Client: The target is the Legionella chromosome partition protein Smc, with this sequence: MAVFFDKNANSPSAYNKLRRTNEHATREKRIVQAEEALQALQQEIDNRTVKLIKIRNFSETQHALYKQLTKKHENTPSNNLAKQLSRLKRSLETLDNKLEQAQKVITDLHLNYEQLKSELAEKMATAALPSENGMP

The starting minibinder is: ESARDRERRLDRFLDIINDGWEVYVDAFFDDDDDDDDDDDDHDHHDLERAIAKLQAAVHDVDDSDDPDLREIREFLVKNLEFLSDTLDSKRKAR

Backbone model:
Amino acid sequence: MAVFFDKNANSPSAYNKLRRTNEHATREKRIVQAEEALQALQQEIDNRTVKLIKIRNFSETQHALYKQLTKKHENTPSNNLAKQLSRLKRSLETLDNKLEQAQKVITDLHLNYEQLKSELAEKMATAALPSENGMP
Amino acid sequence: ESARDRERRLDRFLDIINDGWEVYVDAFFDDDDDDDDDDDDHDHHDLERAIAKLQAAVHDVDDSDDPDLREIREFLVKNLEFLSDTLDSKRKAR
Repeated sequence: MAVFFDKNANSPSAYNKLRRTNEHATREKRIVQAEEALQALQQEIDNRTVKLIKIRNFSETQHALYKQLTKKHENTPSNNLAKQLSRLKRSLETLDNKLEQAQKVITDLHLNYEQLKSELAEKMATAALPSENGMP
Repeated sequence: ESARDRERRLDRFLDIINDGWEVYVDAFFDDDDDDDDDDDDHDHHDLERAIAKLQAAVHDVDDSDDPDLREIREFLVKNLEFLSDTLDSKRKAR
């Protein structure tokens, strides 16, 4: 960065103007980076949400199969069917646990999104005001 | 055809559903957050085998008039669609 090429670079006023310009440029870069981070978080939330919906729909299918086979076993008990029901139940319990974990990840991503959004809104409100003198 | 023969045939098709489902649950769902791992080729082969068995099972059900097999046809098709979509997604992410 060529800080002192201005022939007025030695005056206090010119030096302070250059510092404020650099500080504004740095703040604008951080705002853009935060906006990009928000966009990335939203994309990750959307991607995970689509996947979760597909898995939930399939889980409903497997729960329906479990219910149908349970009724069949109650009416006509079978050792083979009992074995298949046990296998299906274990897989469904594992899936239900993973769905709960996946939902929690999405919930945490939403919280991170809202916090970053709030921080960005504060930075943009400060950038619209005429100086760093807005420090509490 | 005996009731025992029909029961064994139903059991075989339920094995196919459960085998394929367990491949997904144990291998691909758990690795969803960490899908860069070096065992991806092995998991793809297990999925491909499960998909092939499901395809064959749907074909066999279409050739049968056994009511028990007809009742599970929908579940065979939905399992096939789900595993096929999962494999396609893994290949695109790769």

Consultant: Every structure and binding outcome here is computed rather than measured.

Client: Is binding predicted to stay intact with E7L and N18E in the binder's first helix?

Consultant: No, it is predicted to suffer badly. Originally, E7 hydrogen-bonds to the target's S78, while N18 hydrogen-bonds to the target's Q84 and rests against R87. The mutant has no reliable placement, so neither substitution can be singled out. The starting design stays.

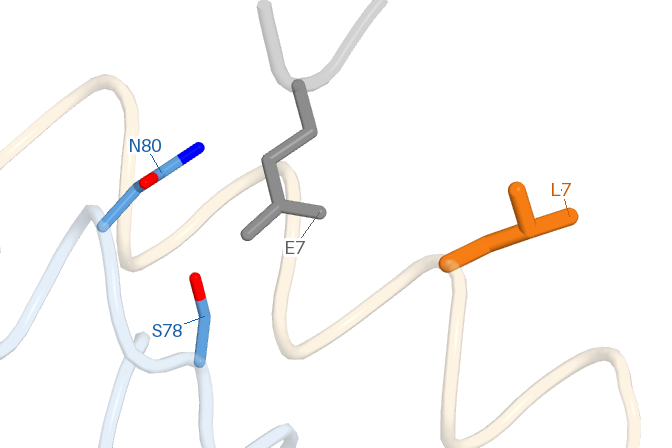
E7L laid onto the earlier pose near target S78 and N80, with the old side chain gray, the new one orange and target residues blue. Only one of the repeated predictions is pictured each time, with dashes for its possible hydrogen bonds; the text goes by what most predictions agree on, which may be fewer bonds.

Client: Do F13Y and E22Q, in the same helix, improve predicted binding?

Consultant: No, it is neither better nor worse. Binder position 13 makes no lasting contact with either ring. Glutamine at 22 gives up a salt bridge to the target's R87, which suggests that this charge pair is dispensable. Neither substitution is kept.

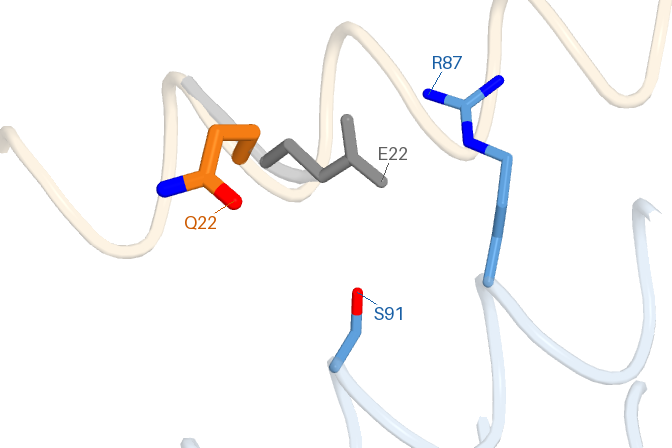
E22Q with target R87 and S91.

Client: Does the mutant with L14G, D19E and E22A show enhanced predicted affinity?

Consultant: No, diminished. The binder's L14 lies against the target's L69 and Q84, whereas glycine only grazes Q84 and R87. Binder positions 19 and 22 both lose their salt bridges to the target's R87, and the pose shifts. Glycine removes a hydrophobic side chain and tends to destabilize helices, so it is a plausible cause, though not an isolated one.

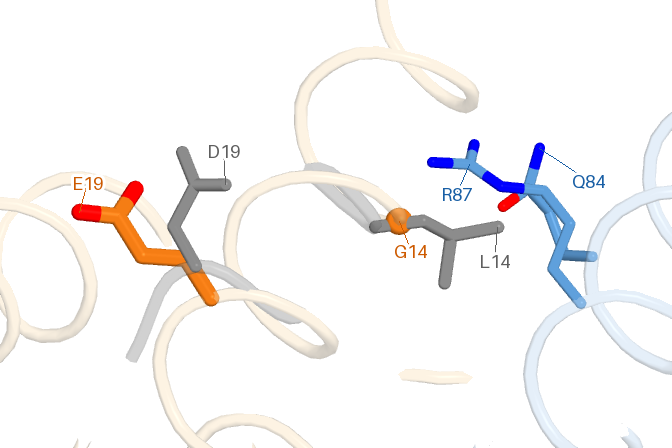
L14G and D19E near target Q84 and R87, with the old binder laid onto the new pose.

Client: True or false: L14Q and E22Y, with N79T in the third helix, would outperform the starting design.

Consultant: False, the mutant is predicted to underperform by a wide margin, and no dependable pose emerges. It replaces the leucine touching the target's L69, the glutamate paired with its R87, and the asparagine that meets its F58 and hydrogen-bonds to Q62. Polar glutamine may suit the leucine's surroundings poorly, but any of the three could contribute.

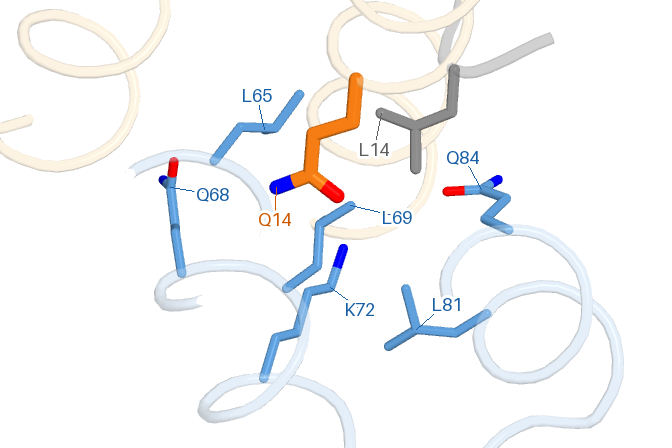
L14Q with target L65, Q68, L69, K72, L81 and Q84.

Client: Do N18D and F29Y leave predicted binding intact?

Consultant: No, they impair it. Aspartate at 18 trades hydrogen bonds to the target's Q84 for one to S91 and a salt bridge to R87, while the binder's E22 loses its own bridge to that arginine. Tyrosine at 29, in the first helix, keeps the target's K98 and adds I55. Both mutants with an acid at 18 fare poorly, hinting that negative charge is unwelcome there, although each carries another change.

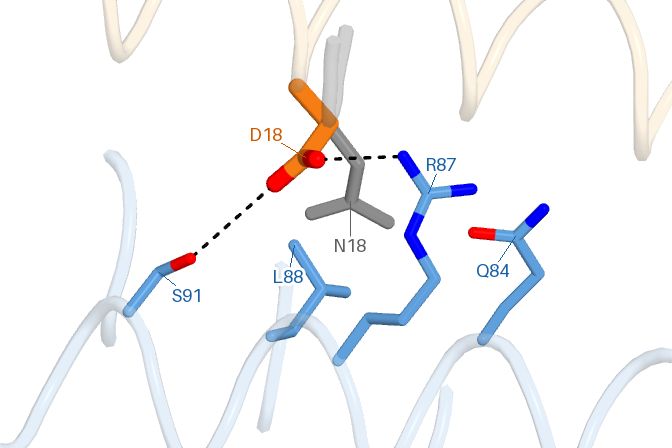
N18D with target Q84, R87, L88 and S91.

Client: Does N18L, together with F75Y in the third helix, represent an improvement?

Consultant: Yes, a predicted improvement. Leucine at 18 gives up the hydrogen bonds to the target's Q84 but nestles against R87 and L88, so this site may favor a nonpolar side chain. Tyrosine at 75 keeps the ring's contacts with the target's T61, A64 and L65, and adds a hydrogen bond to Q68. Both substitutions are carried forward in the best design so far.

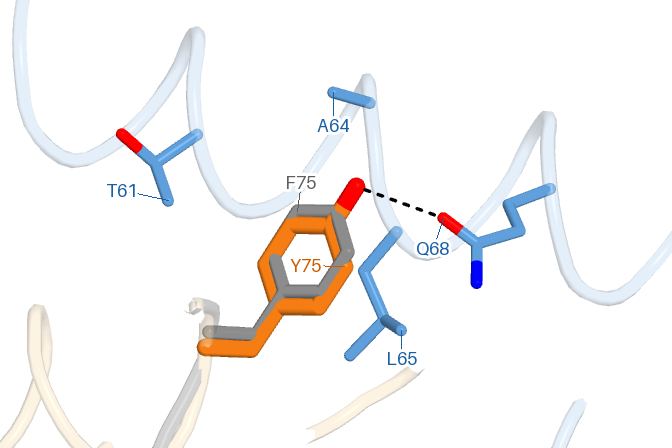
F75Y with target T61, A64, L65 and Q68.

Client: Do D11S, W21A and F28A, all in the first helix, enhance predicted affinity over that design?

Consultant: Yes, they do. Serine at 11 keeps hydrogen bonding to the target's Q84 and adds a bond to N80. The binder's W21 spans the target's F58, Q62, L88, S91, L92 and L95, but alanine touches only F58. Alanine at 28 retains the target's I55, loses K54, and swaps packing on K51 for a backbone hydrogen bond.

Client: How could smaller side chains help?

Consultant: Removing two bulky rings may let the helices settle together better. The binder's L18 now also reaches the target's Q84, its F29 reaches L99, and its D85 pairs with K54. No single substitution can take the credit, and all three join the best design so far.

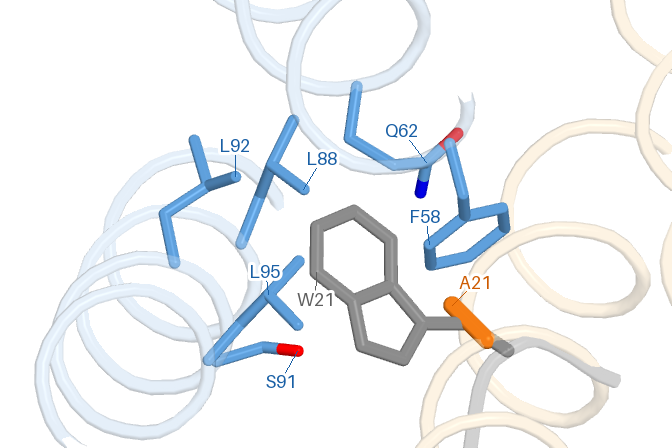
W21A with target F58, Q62, L88, S91, L92 and L95.

Client: True or false: adding D31Q and Y75H would outperform the best design so far.

Consultant: False, the two are predicted to tie. Glutamine at 31, in a binder loop, loses the salt bridge to the target's K51. Histidine at 75 keeps the target's L65 and hydrogen-bonds to Q68, but leaves T61 and A64. Neither loss appears decisive, and the design is unchanged.

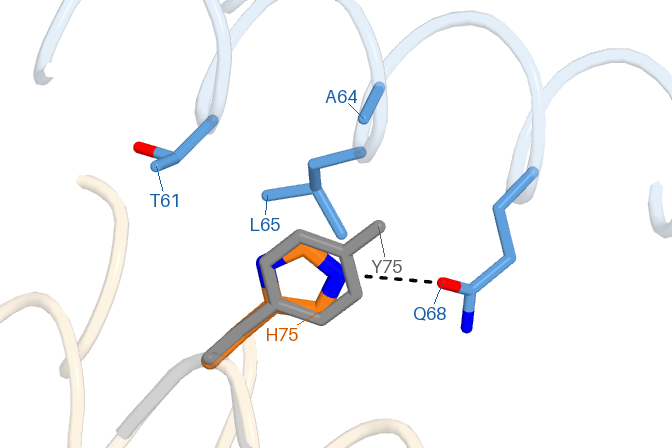
Y75H with target T61, A64, L65 and Q68.

Client: Does binding survive E7M and Y75L?

Consultant: Yes, it is essentially untouched in the prediction. The binder's E7, which now pairs with the target's K72, loses that contact as methionine, and the binder's E71 takes it up. Leucine at 75 touches only the target's L65, so an aromatic ring seems optional there. Neither is adopted.

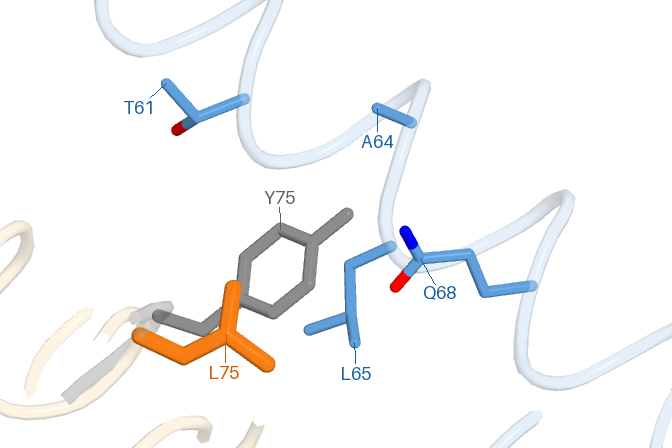
Y75L with target T61, A64, L65 and Q68.

Client: Are D15Q and A21N predicted to be an improvement?

Consultant: No, binding is neither better nor worse. Glutamine at 15, in the first helix, loses a hydrogen bond to the target's Q84. Asparagine at 21 keeps the target's F58 and gains a hydrogen bond to Q62. The changes may offset each other, or both may matter little, and they are not kept.

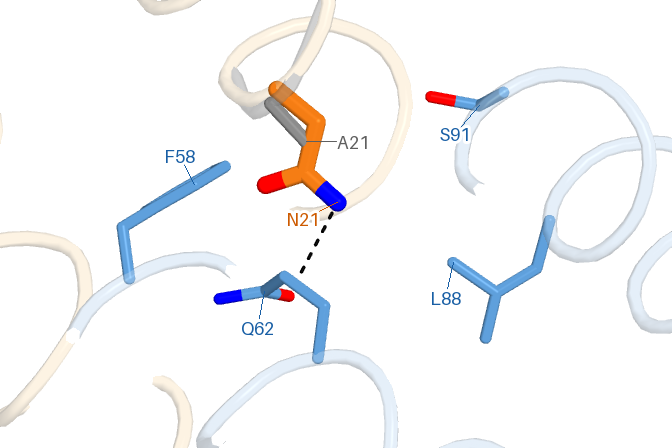
A21N with target F58, Q62, L88 and S91.

Client: Is affinity enhanced with D19S, D31W and E71N?

Consultant: No, predicted affinity is comparable. Serine at 19 turns a salt bridge with the target's R87 into a hydrogen bond. Tryptophan at 31 exchanges the bridge to the target's K51 for packing on R48, K51 and A102. Asparagine at 71, in the third helix, preserves a hydrogen bond to the target's Q68. The broader loop contact brings no net gain, so the design stands.

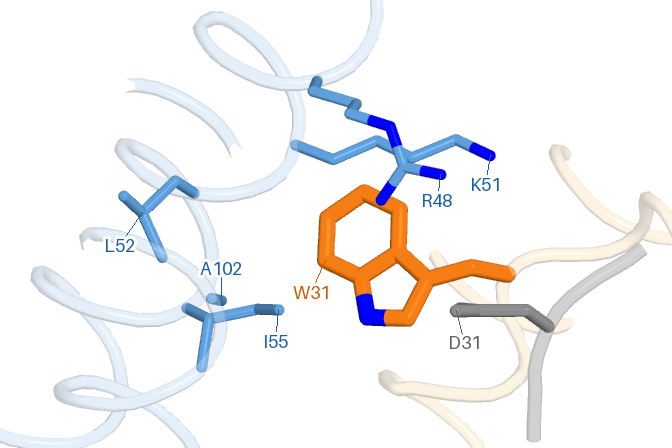
D31W with target R48, K51, L52, I55 and A102.

Client: True or false: D68S, I72A and K78N, in the third helix, would give a better binder.

Consultant: False, the prediction is a tie. The binder's D68 only brushes the target's K72, and serine loses even that. Binder position 72 has no persistent contact either way, and asparagine at 78 leans on the target's T61 as lysine does. Little changes at the interface, and none is retained.

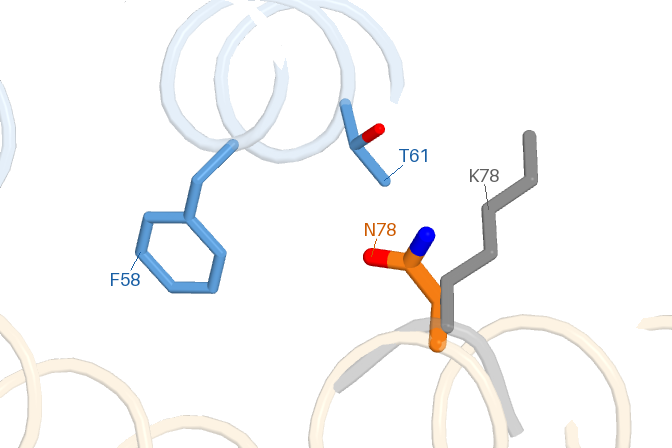
K78N with target F58 and T61.

Client: Do L14M and Y24I, in the first helix, leave binding intact?

Consultant: Yes, predicted binding is essentially the same. Methionine at 14 keeps the target's L69 and Q84 and adds L65. Unlike glycine or glutamine, it preserves a sizable hydrophobic side chain, which may explain the tolerance. Isoleucine at 24 holds the target's F58 but lets go of I55. The best design so far stays.

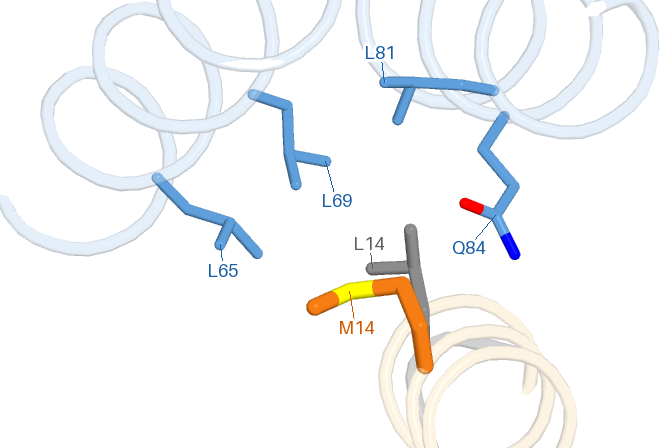
L14M with target L65, L69, L81 and Q84.

Client: Do E71F and Y75F improve on it?

Consultant: No, they are predicted to make it neither better nor worse, and are not kept. Phenylalanine at 71 gives up a hydrogen bond to the target's Q68 and lies across L65, Q68 and L69. Phenylalanine at 75 retains the target's A64 and L65 but loses T61. Extra hydrophobic contact here brings no evident benefit.

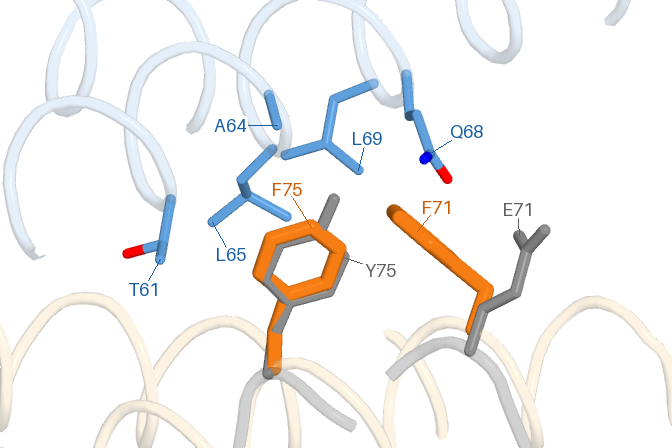
Y75F and E71F with target T61, A64, L65, Q68 and L69.

Client: Does the mutant with L14K, L18A and E71K have enhanced affinity?

Consultant: No, its predicted affinity is diminished. Lysine at 14 still reaches the target's L69 and Q84, but puts a positive charge near K72. Alanine at 18 just skims the target's R87, where leucine covers Q84, R87 and L88. Lysine at 71 loses the hydrogen bond to the target's Q68. Since position 71 tolerates other changes, I suspect repulsion and the loss of the two leucines.

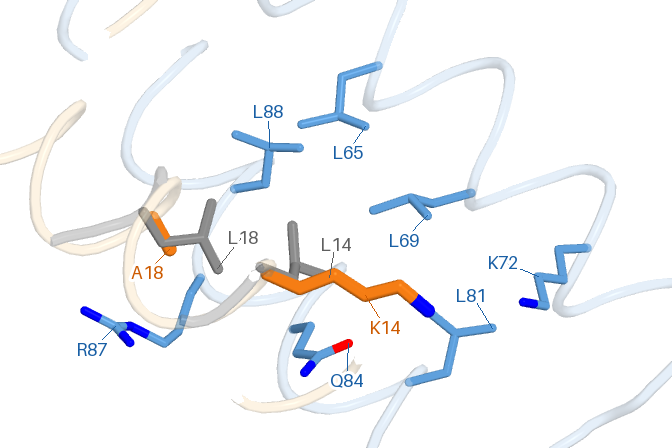
L14K and L18A with target L65, L69, K72, L81, Q84, R87 and L88.

Client: True or false: S11N with Y75F would beat the best design so far.

Consultant: False, they are expected to tie, so nothing changes. Asparagine at 11 keeps hydrogen bonding to the target's Q84, and rests on N80 instead of bonding to it. Phenylalanine at 75 covers the target's T61, A64 and L65, plus Q68. The tyrosine hydroxyl appears unnecessary, which points to N18L as the likelier source of their joint gain.

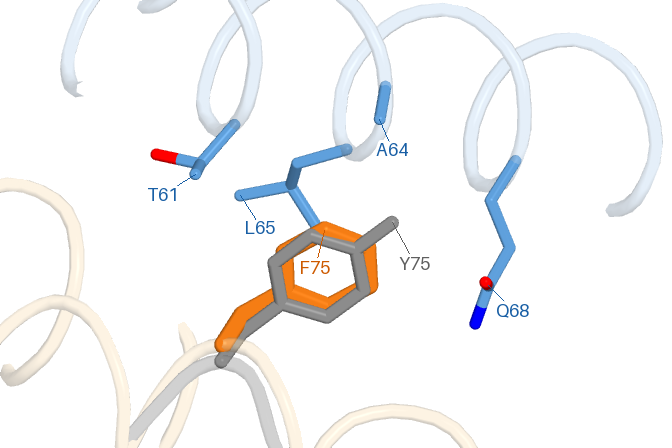
Y75F with target T61, A64, L65 and Q68.

Client: Is binding preserved with L10I and S11N?

Consultant: Yes, the prediction is essentially unchanged. The binder's L10, in the first helix, has only a glancing contact with the target's K72, which isoleucine loses. Asparagine at 11 hydrogen-bonds to the target's N80 and Q84, apparently filling serine's role. Neither is carried forward.

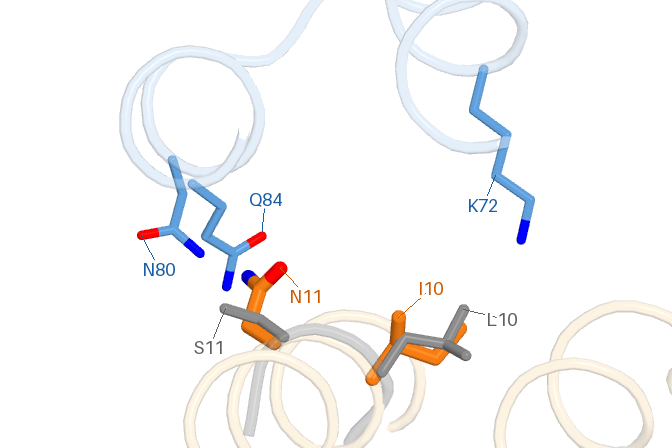
S11N and L10I with target K72, N80 and Q84.

Client: Does Y24P, with F82H in the third helix, represent an improvement?

Consultant: No, a predicted regression. Proline at 24 loses tyrosine's contacts with the target's I55 and F58. Histidine at 82 keeps the target's F58 but loses N57, and the binder's D85 no longer pairs with the target's K54. Proline cannot donate a backbone hydrogen bond and may distort the helix, though histidine could share the blame.

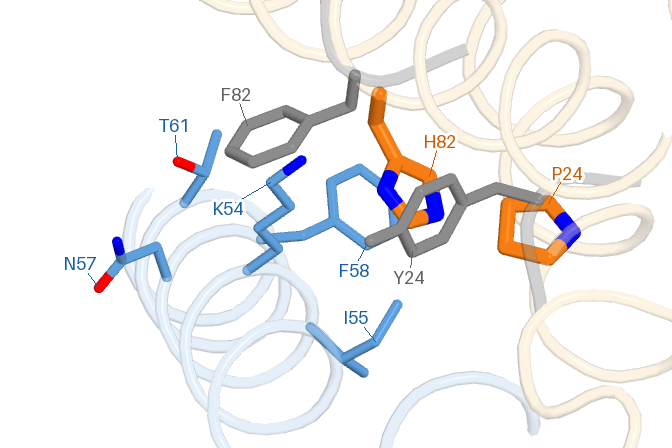
F82H and Y24P with target K54, I55, N57, F58 and T61.

Client: Do L10F, I17E and F82M enhance affinity?

Consultant: No, it is predicted to be comparable, and they are not adopted. Phenylalanine at 10 settles against the target's L69 and K72. Glutamate at 17, in the first helix, replaces faint contacts with a hydrogen bond to the target's Q62. Methionine at 82 keeps the target's F58 and exchanges N57 for K54. The binder's D85 again loses its salt bridge, so that loss alone probably does not explain the previous regression.

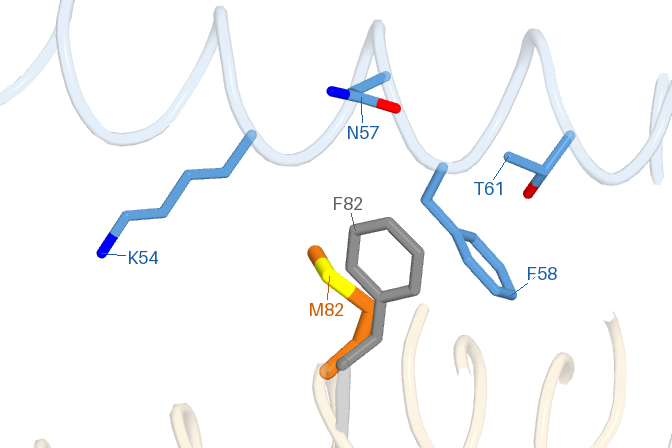
F82M with target K54, N57, F58 and T61.

Client: Which design is best overall?

Consultant: The one carrying D11S, N18L, W21A, F28A and F75Y, which has a confidently modelled interface and is predicted to bind better than the start: ESARDRERRLSRFLDIILDGAEVYVDAAFDDDDDDDDDDDDHDHHDLERAIAKLQAAVHDVDDSDDPDLREIREYLVKNLEFLSDTLDSKRKAR

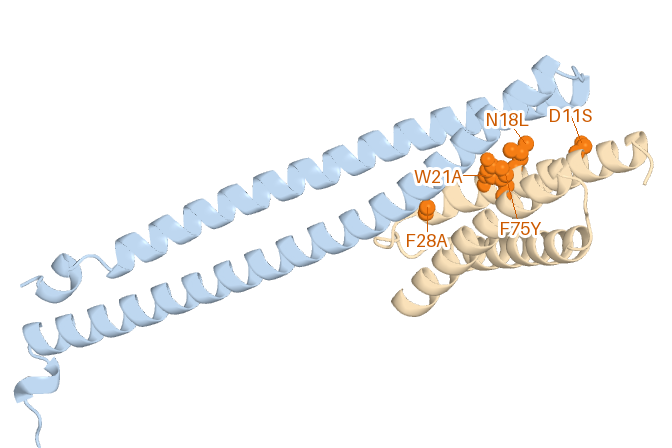
The final complex, with the target pale blue, the binder pale orange and side chains that differ from the start as orange spheres.

Client: What does this target want from a binder?

Consultant: The predictions favor two helices presenting nonpolar side chains to the target's helical surface. On the first, they favor leucine or methionine at 14, against the target's L69 and Q84, and leucine at 18, against its Q84, R87 and L88. Serine or asparagine at 11 suits the target's N80 and Q84. Alanines at 21 and 28 are favored over large rings, at least together with D11S, while the binder's Y24, V25 and F29 cover the target's I55, F58, L95, K98 and L99.

On the third helix, position 75 meets the target's L65 and accepts tyrosine, phenylalanine, leucine or histidine. Phenylalanine or methionine at 82 suits the target's F58. Salt bridges to the target's K51, K54, K72 and R87 look individually expendable.

The predictions disfavor glycine, glutamine or lysine at 14, acids or alanine at 18, and proline at 24, although each of those verdicts comes from a mutant with other substitutions as well.